# Reading an antibody interface, mutation by mutation

The target is a DUF4440 domain-containing protein from Bacteroidota: MYTKTILLAIVALSSMLTTRTLAQGKEQAAVAQAVQQLKQLMIDPDKAKLESLASDDLSYGHSTGKIEDKKAFVEALTSGSSDFKTIDLTEETITVVDNTAMVRHKLMAETANDGKPGQAKLAVLLVWVKQKGNWKLLARQAVKI

The starting binder is an antibody Fv: VH: QVQLQHSGGGLEQPGGSLRISCAASGFTLSTGYMSWVRQAPGKGLQWVSTIKLSRNAIHYADSVRGRFTVSRDTSKNMVYLQMNSLRVEDTALYYCVKGDFYLDFWGQGTLVTVSS VL: DIQMTQSPATLSVSPGETVTLSCRASQSVSKLLAWYRHKAGQAPMILVSGATTRASGAPARFSGSGYGTEFTLTITSLQSEDFAVYYCLQFKSYPLTFGQGTKVEVK

Structure prediction before any mutation:
């Protein structure tokens, strides 16, 4: 009885750890997919998709120190006052803690803000929250590098 | 698979008008870029116009600005180039081109001839 | 406008040779440059994007290099289908501008 009880507890604990690791990997993949969707929408904006991807409480920080809410963020992209021709993301890390994810990456972009050619070289922090089964962008902050 | 099929070329007189068309298949006209590029006889390639589809932002070469108009019909997956006030120097093989940023996929081209 | 200048204008070579084509911009275009092969009777084909990235479907014998104002396209072991006109195109700013072309012809 004692040996079977200990073995069953070990198997159950190992099974729980394996299940937790697989769930963590699935959440990291879901966040990575959300990051790729954000990248595509920054290049080719769609108002409805941006509104679906962003939290209503979005705080979007630019490297200049400018902070946009969700409405301003969506309008900047759809109007072309923020316009990304290309985006290259490198050195990406994703950390999932419960229903929150932190993403860090380097962003290199060719831009055309208000039609004016430019470049962006940024270190970026993204904060995602899982709401009703979907990862939504809650915060972003960038700094120049 | 991306495919671009041309139609609508032909012969026109100077001052005339012509619309040329490009039918897209294998993608929707919602993201990326569609461009027109032309080649006059014995000449190199010349960019004519580009539309960024997500924003409907259109740019034209100076030589055609005010005379040519790019449009699209998303229900038919078609891109058009309306060419007004045609000039002899508009004589060229016209290509429509699809790309995510560069000029990636080219149609076969359609010939437009402008002569008296 | 950004002027793109290609050299040489014409290159006479034999199959199997390695050739290098040049493209110079009047001002920096960063990496925003592509190379095209245009065979007679066919549509142009993209070979290289972003100055250095071989395009999907482009043969491995093509490679690009450069950044800013000076760019090269290298063709190793030239094949029969490579006798064509080659164009560079800058994507930094409108109007988009092609070089005048380099004709590669059989010796």

The site spans target loop residues D44, P45, D83 and P117, a helix carrying L77 and T78, and strand residues K85, D88, E110 and Q119. Antibody residues are marked VH or VL and numbered sequentially along each chain. All structures and binding changes here come from a computational model, not from measurement.

## CDR-H2 and the D44 loop

VH S54 rests against target D44 and hydrogen-bonds to it, while VL S93 only grazes target P117. What does VH S54E with VL S93W do to the starting design? The pair is expected to hurt binding. The model cannot place this variant reliably. Glutamate may be repelled by D44, though the bulky tryptophan could also be responsible.

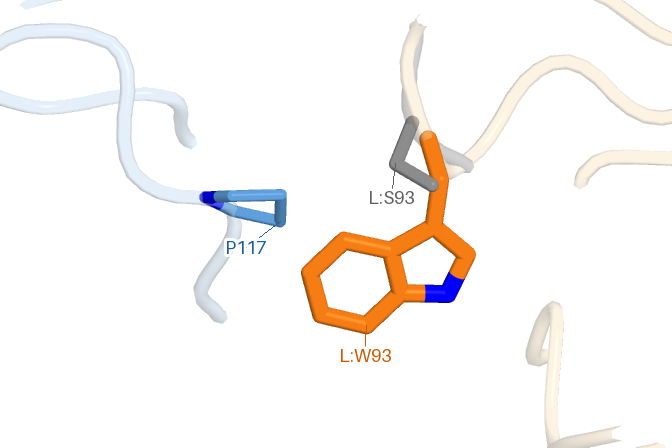
VL S93W near target P117, overlaid on the earlier pose, with the old side chain gray, the new one orange and target residues blue. The close-ups each come from a single predicted structure, whose polar contacts are dashed; the discussion ignores those that don't recur across predictions.

VL S30 hydrogen-bonds to target E110. How does VL S30K fare alongside VH S54Y, which replaces the serine beside D44? Predicted binding is reduced, and the docking is uncertain. Lysine might suit an acidic neighbor, but both replacements are much larger than serine and may not fit.

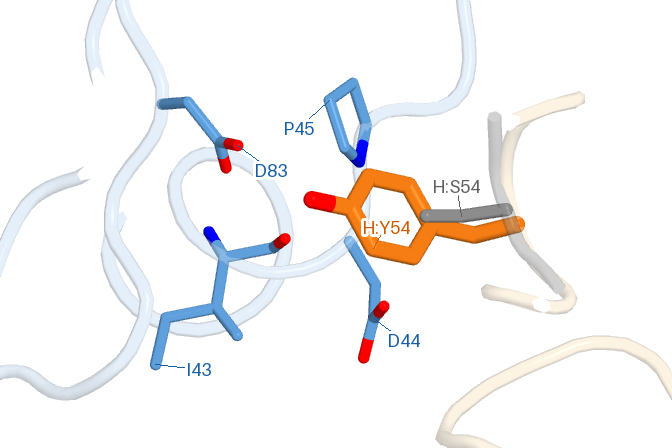
VH S54Y overlaid on the earlier pose, beside target I43, D44, P45 and D83.

VH R55 lies against target P45, G80 and D83, forms a salt bridge with D83 and hydrogen-bonds to the L77 backbone. What if it shrinks along with its D44-binding neighbor, in VH S54G/R55N? Computed binding goes down, with no dependable binding geometry. Losing the serine hydroxyl, or the arginine's reach and charge, could explain it.

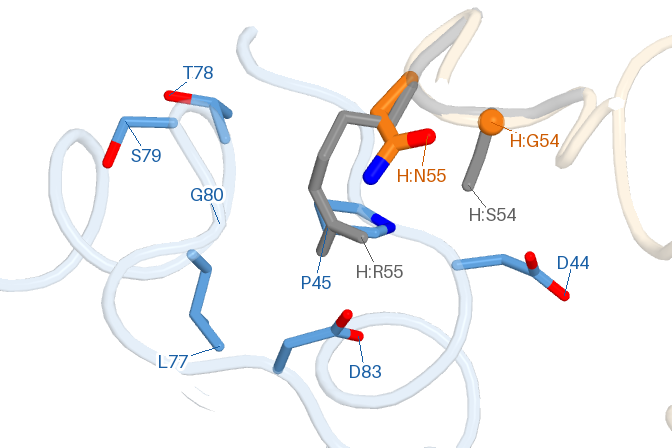
VH S54G/R55N overlaid on the earlier pose, with target D44, P45, L77 and D83 among the residues drawn.

Can VH S54P alone stand in for the serine that bonds to D44? It is expected to reduce affinity, and its placement is unresolved. Proline donates no hydrogen bond and constrains the backbone. All these replacements lack serine's short hydroxyl side chain, which suggests that D44 favors a compact donor here.

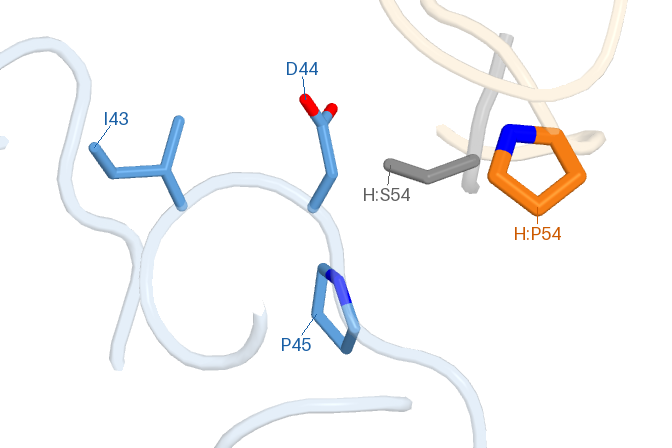
VH S54P overlaid on the earlier pose, next to target I43, D44 and P45.

## Around K85 and D44

VL F91, in CDR-L3, makes only glancing contact with target K85. What happens with the larger ring of VL F91W? Computed binding goes up sharply, and this variant becomes the current lead. The backbone of W91 now hydrogen-bonds to K85, so the ring probably acts indirectly by settling the loop against the target strand.

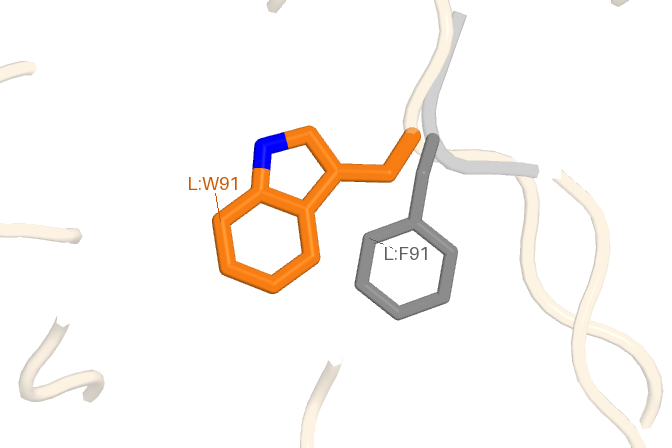
VL F91W, with no target residue close enough to be drawn.

VH G32 bonds to target D44 through its backbone. VH K52 bonds to the target's I43 backbone and forms a salt bridge with D83. How does the conservative-looking VH G32S/K52R compare with the current lead? It is predicted to diminish binding greatly, and no trustworthy complex emerges. Arginine keeps the charge but has a broader tip, while serine adds a side chain where there was none. Either could crowd the interface.

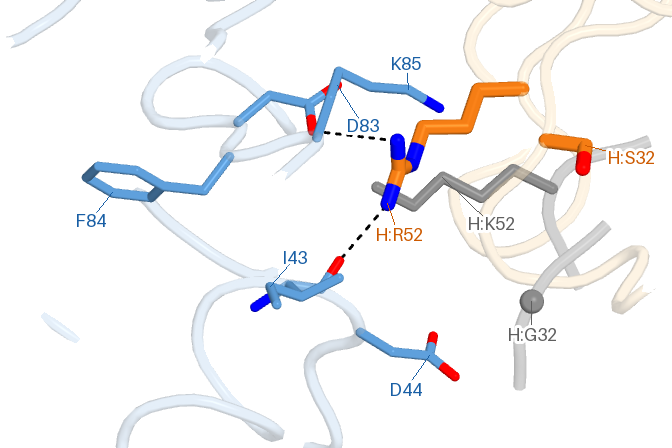
VH G32S/K52R with target I43, D44, D83, F84 and K85.

In the current lead, VH F101 leans on target K85 and T86. What comes of VH G32N/F101D, which puts an acid near that lysine and replaces the glycine at D44? Predicted binding is strongly reduced, and the model is unsure where the antibody sits. Aspartate may be a poor exchange for nonpolar contact with the lysine's hydrocarbon stem, but its effect cannot be separated from the asparagine's.

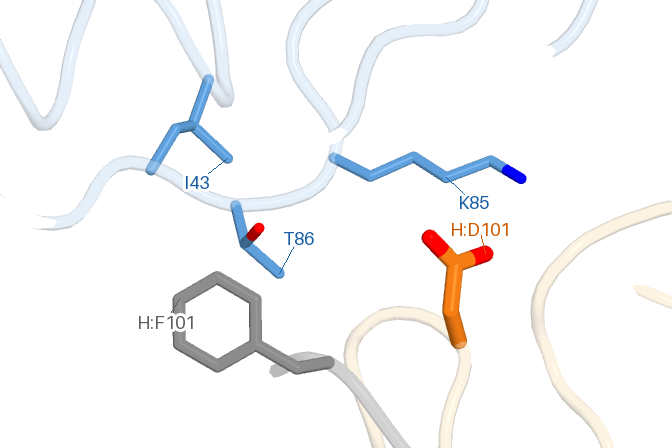
VH F101D overlaid on the earlier pose, near target I43, K85 and T86.

VL K92 forms a salt bridge with target E110, touches P117 and bonds to K85 through its backbone. What about VL K92R with VH F101L, which removes the ring beside K85 and T86? The pair is expected to enhance affinity substantially and joins VL W91 in the current lead. VH L101 keeps only the K85 contact, VL R92 keeps K85 and P117 but loses the salt bridge, and VH S54 gains contact with target P45. The contacts do not readily explain so large a gain, and neither mutation can be credited alone.

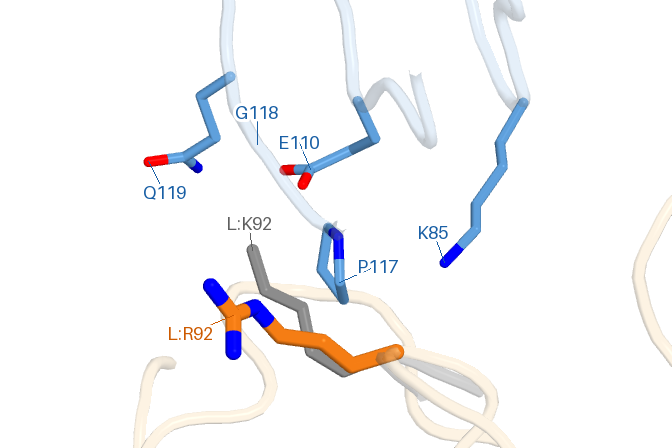
VL K92R among target K85, E110, P117, G118 and Q119.

What does VH G32N do by itself, at the glycine whose backbone bonds to target D44? Computed binding drops steeply, and the pose is uncertain. This mutation is enough to do the damage, probably because the close approach to D44 needs glycine's small size or backbone flexibility.

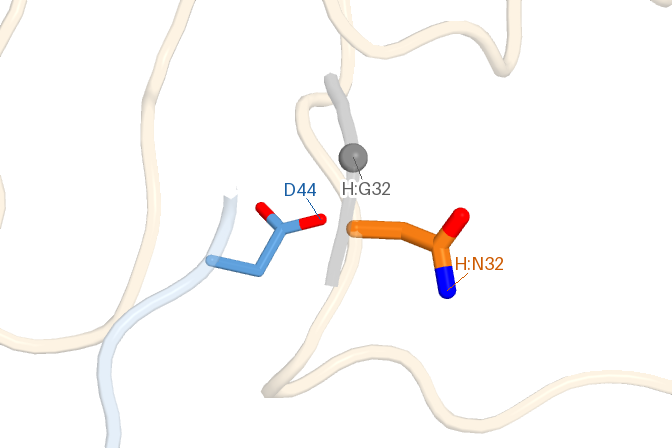
VH G32N overlaid on the earlier pose, beside target D44.

## The P117 loop and the T78 helix

VL S30 still bonds to target E110, and VL R92 contacts K85 and P117. How does VL S30L/R92T fare? It is expected to hurt binding. T92 retains the K85 backbone bond and the P117 contact, while L30 meets target Q119 and loses the bond to E110. That missing hydroxyl is a plausible cause, although the shorter side chain at VL 92 may contribute.

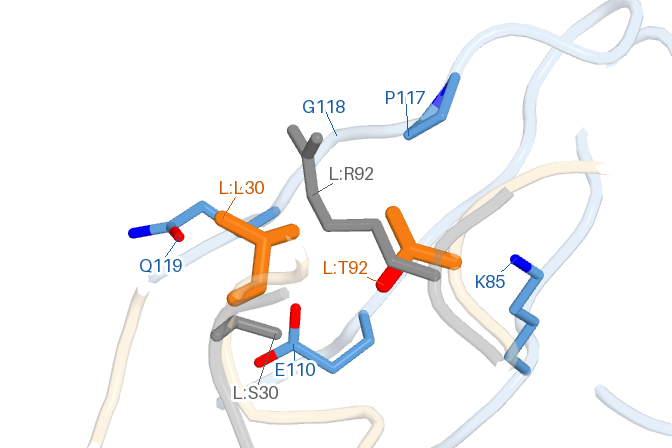
VL S30L/R92T with target K85, E110, P117, G118 and Q119.

VH R55 now runs along target T78, S79, G80 and D83, keeping its L77 hydrogen bond and D83 salt bridge. What if both it and the arginine beside P117 lose their charge, in VH R55I with VL R92Y? Predicted binding is improved, and both mutations enter the current lead. I55 gives up the polar bonds and nestles against P45 and T78, while Y92 keeps the K85 and P117 contacts. Elsewhere, VH K52 gains a bond to the target's F84 backbone, VL S30 bonds to Q119 and VL S93 settles against P117. Rings often stack well on proline, and isoleucine suits a small nonpolar patch, so together they may seat the Fv more snugly.

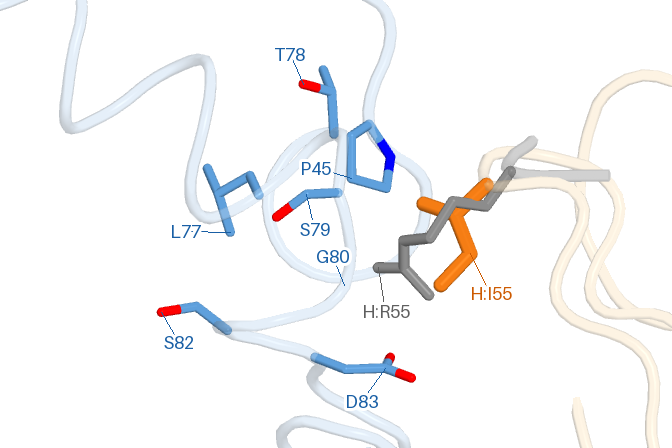
VH R55I with target P45, L77, T78 and D83 among the surrounding residues.

VH I55 sits against target P45 and T78, and VH G32 still bonds to D44. What follows from VH G32Q/I55F? Affinity is predicted to fall sharply, with no reliable arrangement of the complex. Replacing the glycine could account for this, so the variant says little about phenylalanine at VH 55.

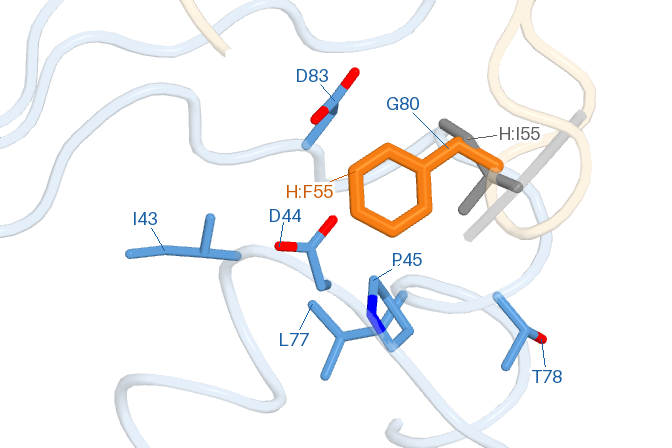
VH I55F overlaid on the earlier pose, with target P45, L77, T78 and D83 among the residues drawn.

VH I55R/L101F restores the starting residues where isoleucine meets P45 and T78 and leucine meets K85. How do they behave in this setting? Computed binding goes far down. R55 recovers its L77 and D83 bonds, and F101 touches T86 again. However, the VH K52 bond to F84, the VL W91 bond to K85 and the VL S93 contact with P117 all disappear. The larger side chains seem to win local contacts at the expense of the overall fit.

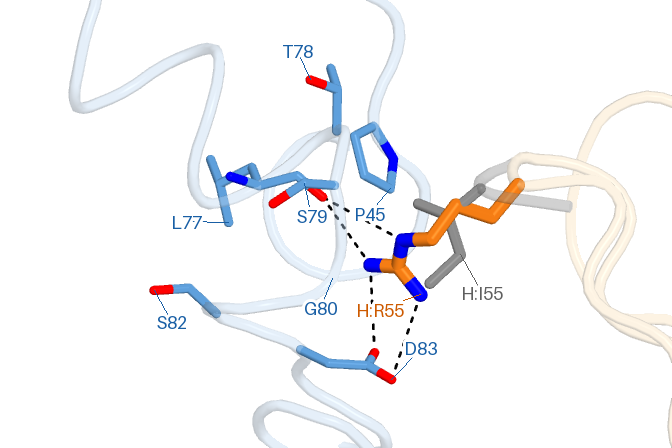
VH I55R with target P45, L77, T78 and D83 among its neighbors.

VH T31 touches target D44, and VL Y92 lies against P117 while bonding to K85. Does isoleucine suit these places, in VH T31I with VL Y92I? The pair is predicted to diminish binding. I31 still touches D44, and I92 keeps the backbone bond but loses P117. That loss may be the cause, though a nonpolar residue beside D44 could also carry a cost.

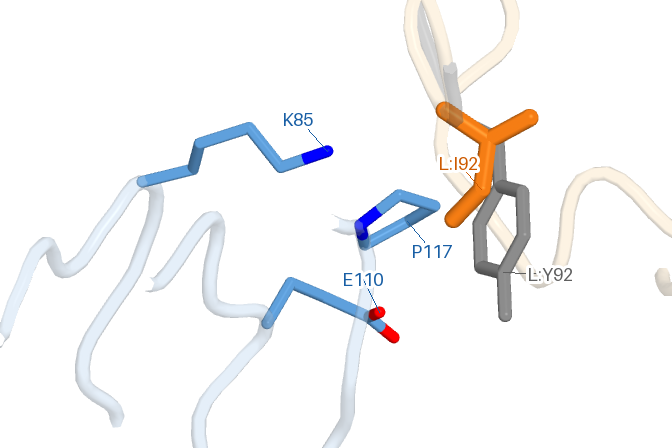
VL Y92I near target K85, E110 and P117.

VH Y33 just brushes target K85. What does VH Y33D/I55T do, with threonine replacing the isoleucine at P45 and T78? It is expected to reduce affinity greatly, and the model finds no convincing placement. The tyrosine may support the surrounding loops, or the threonine may cover the nonpolar patch poorly.

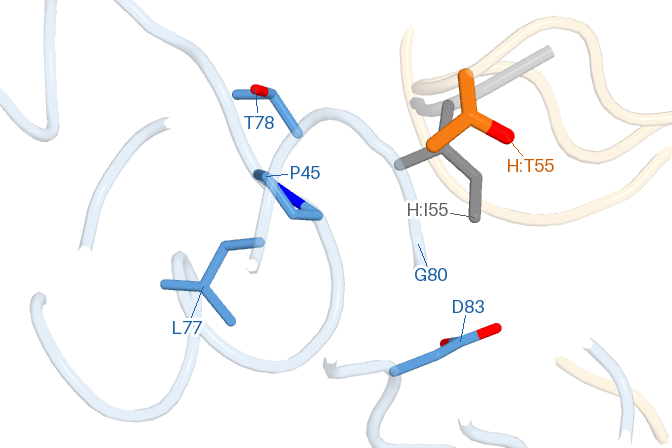
VH I55T overlaid on the earlier pose, near target P45, L77, T78, G80 and D83.

## Behind the contact surface

Neither VH M34 nor VH D104 touches the target consistently. Does VH M34I/D104Q make a difference? Predicted binding is essentially unchanged, and the current lead stays. The new residues make no lasting target contact either, which probably explains the result.

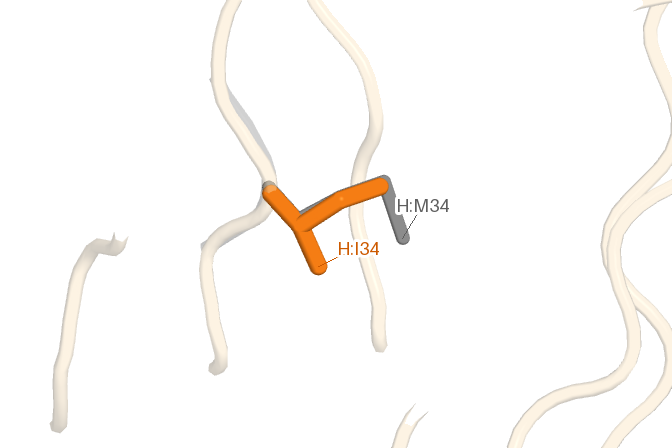
VH M34I, with no target residue near enough to be drawn.

## What this target wants

The best design overall carries VH R55I/F101L and VL F91W/K92Y. Its interface is modelled with confidence, and its predicted binding is far better than that of the starting design.

Its sequence is: VH: QVQLQHSGGGLEQPGGSLRISCAASGFTLSTGYMSWVRQAPGKGLQWVSTIKLSINAIHYADSVRGRFTVSRDTSKNMVYLQMNSLRVEDTALYYCVKGDLYLDFWGQGTLVTVSS VL: DIQMTQSPATLSVSPGETVTLSCRASQSVSKLLAWYRHKAGQAPMILVSGATTRASGAPARFSGSGYGTEFTLTITSLQSEDFAVYYCLQWYSYPLTFGQGTKVEVK

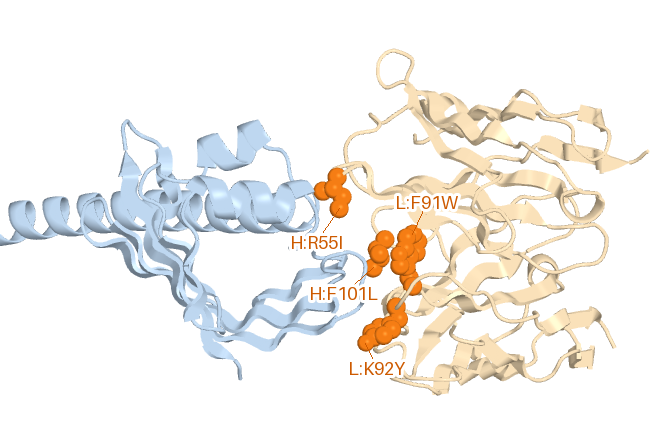
The whole final complex, with the target pale blue, the binder pale orange and side chains that differ from the start as orange spheres.

Around target D44, the predictions favor glycine at VH 32 and a small hydroxyl at VH 54, with VH T31 alongside. They favor keeping VH K52, which pairs with D83 and bonds to the I43 and F84 backbone. Medium-sized aliphatic residues are preferred at VH 55, against P45 and T78, and at VH 101, against K85, although these were only tested in combinations.

Target K85 also takes backbone hydrogen bonds from VL 91 and 92. Tryptophan at VL 91 is the clearest single predicted gain, while tyrosine at VL 92 and serine at VL 93 cover P117. VL S30 bonds to E110 and Q119, VL K31 pairs with D88, and VL L32 rests against E110.

The predictions argue against a side chain at VH 32, against replacing VH S54, and against restoring arginine and phenylalanine together at VH 55 and 101. Variants that place new acids near D44 or K85 also fare poorly, though always alongside another mutation. Overall, they favor side chains that let both chains settle closely onto the target, even at the cost of a salt bridge.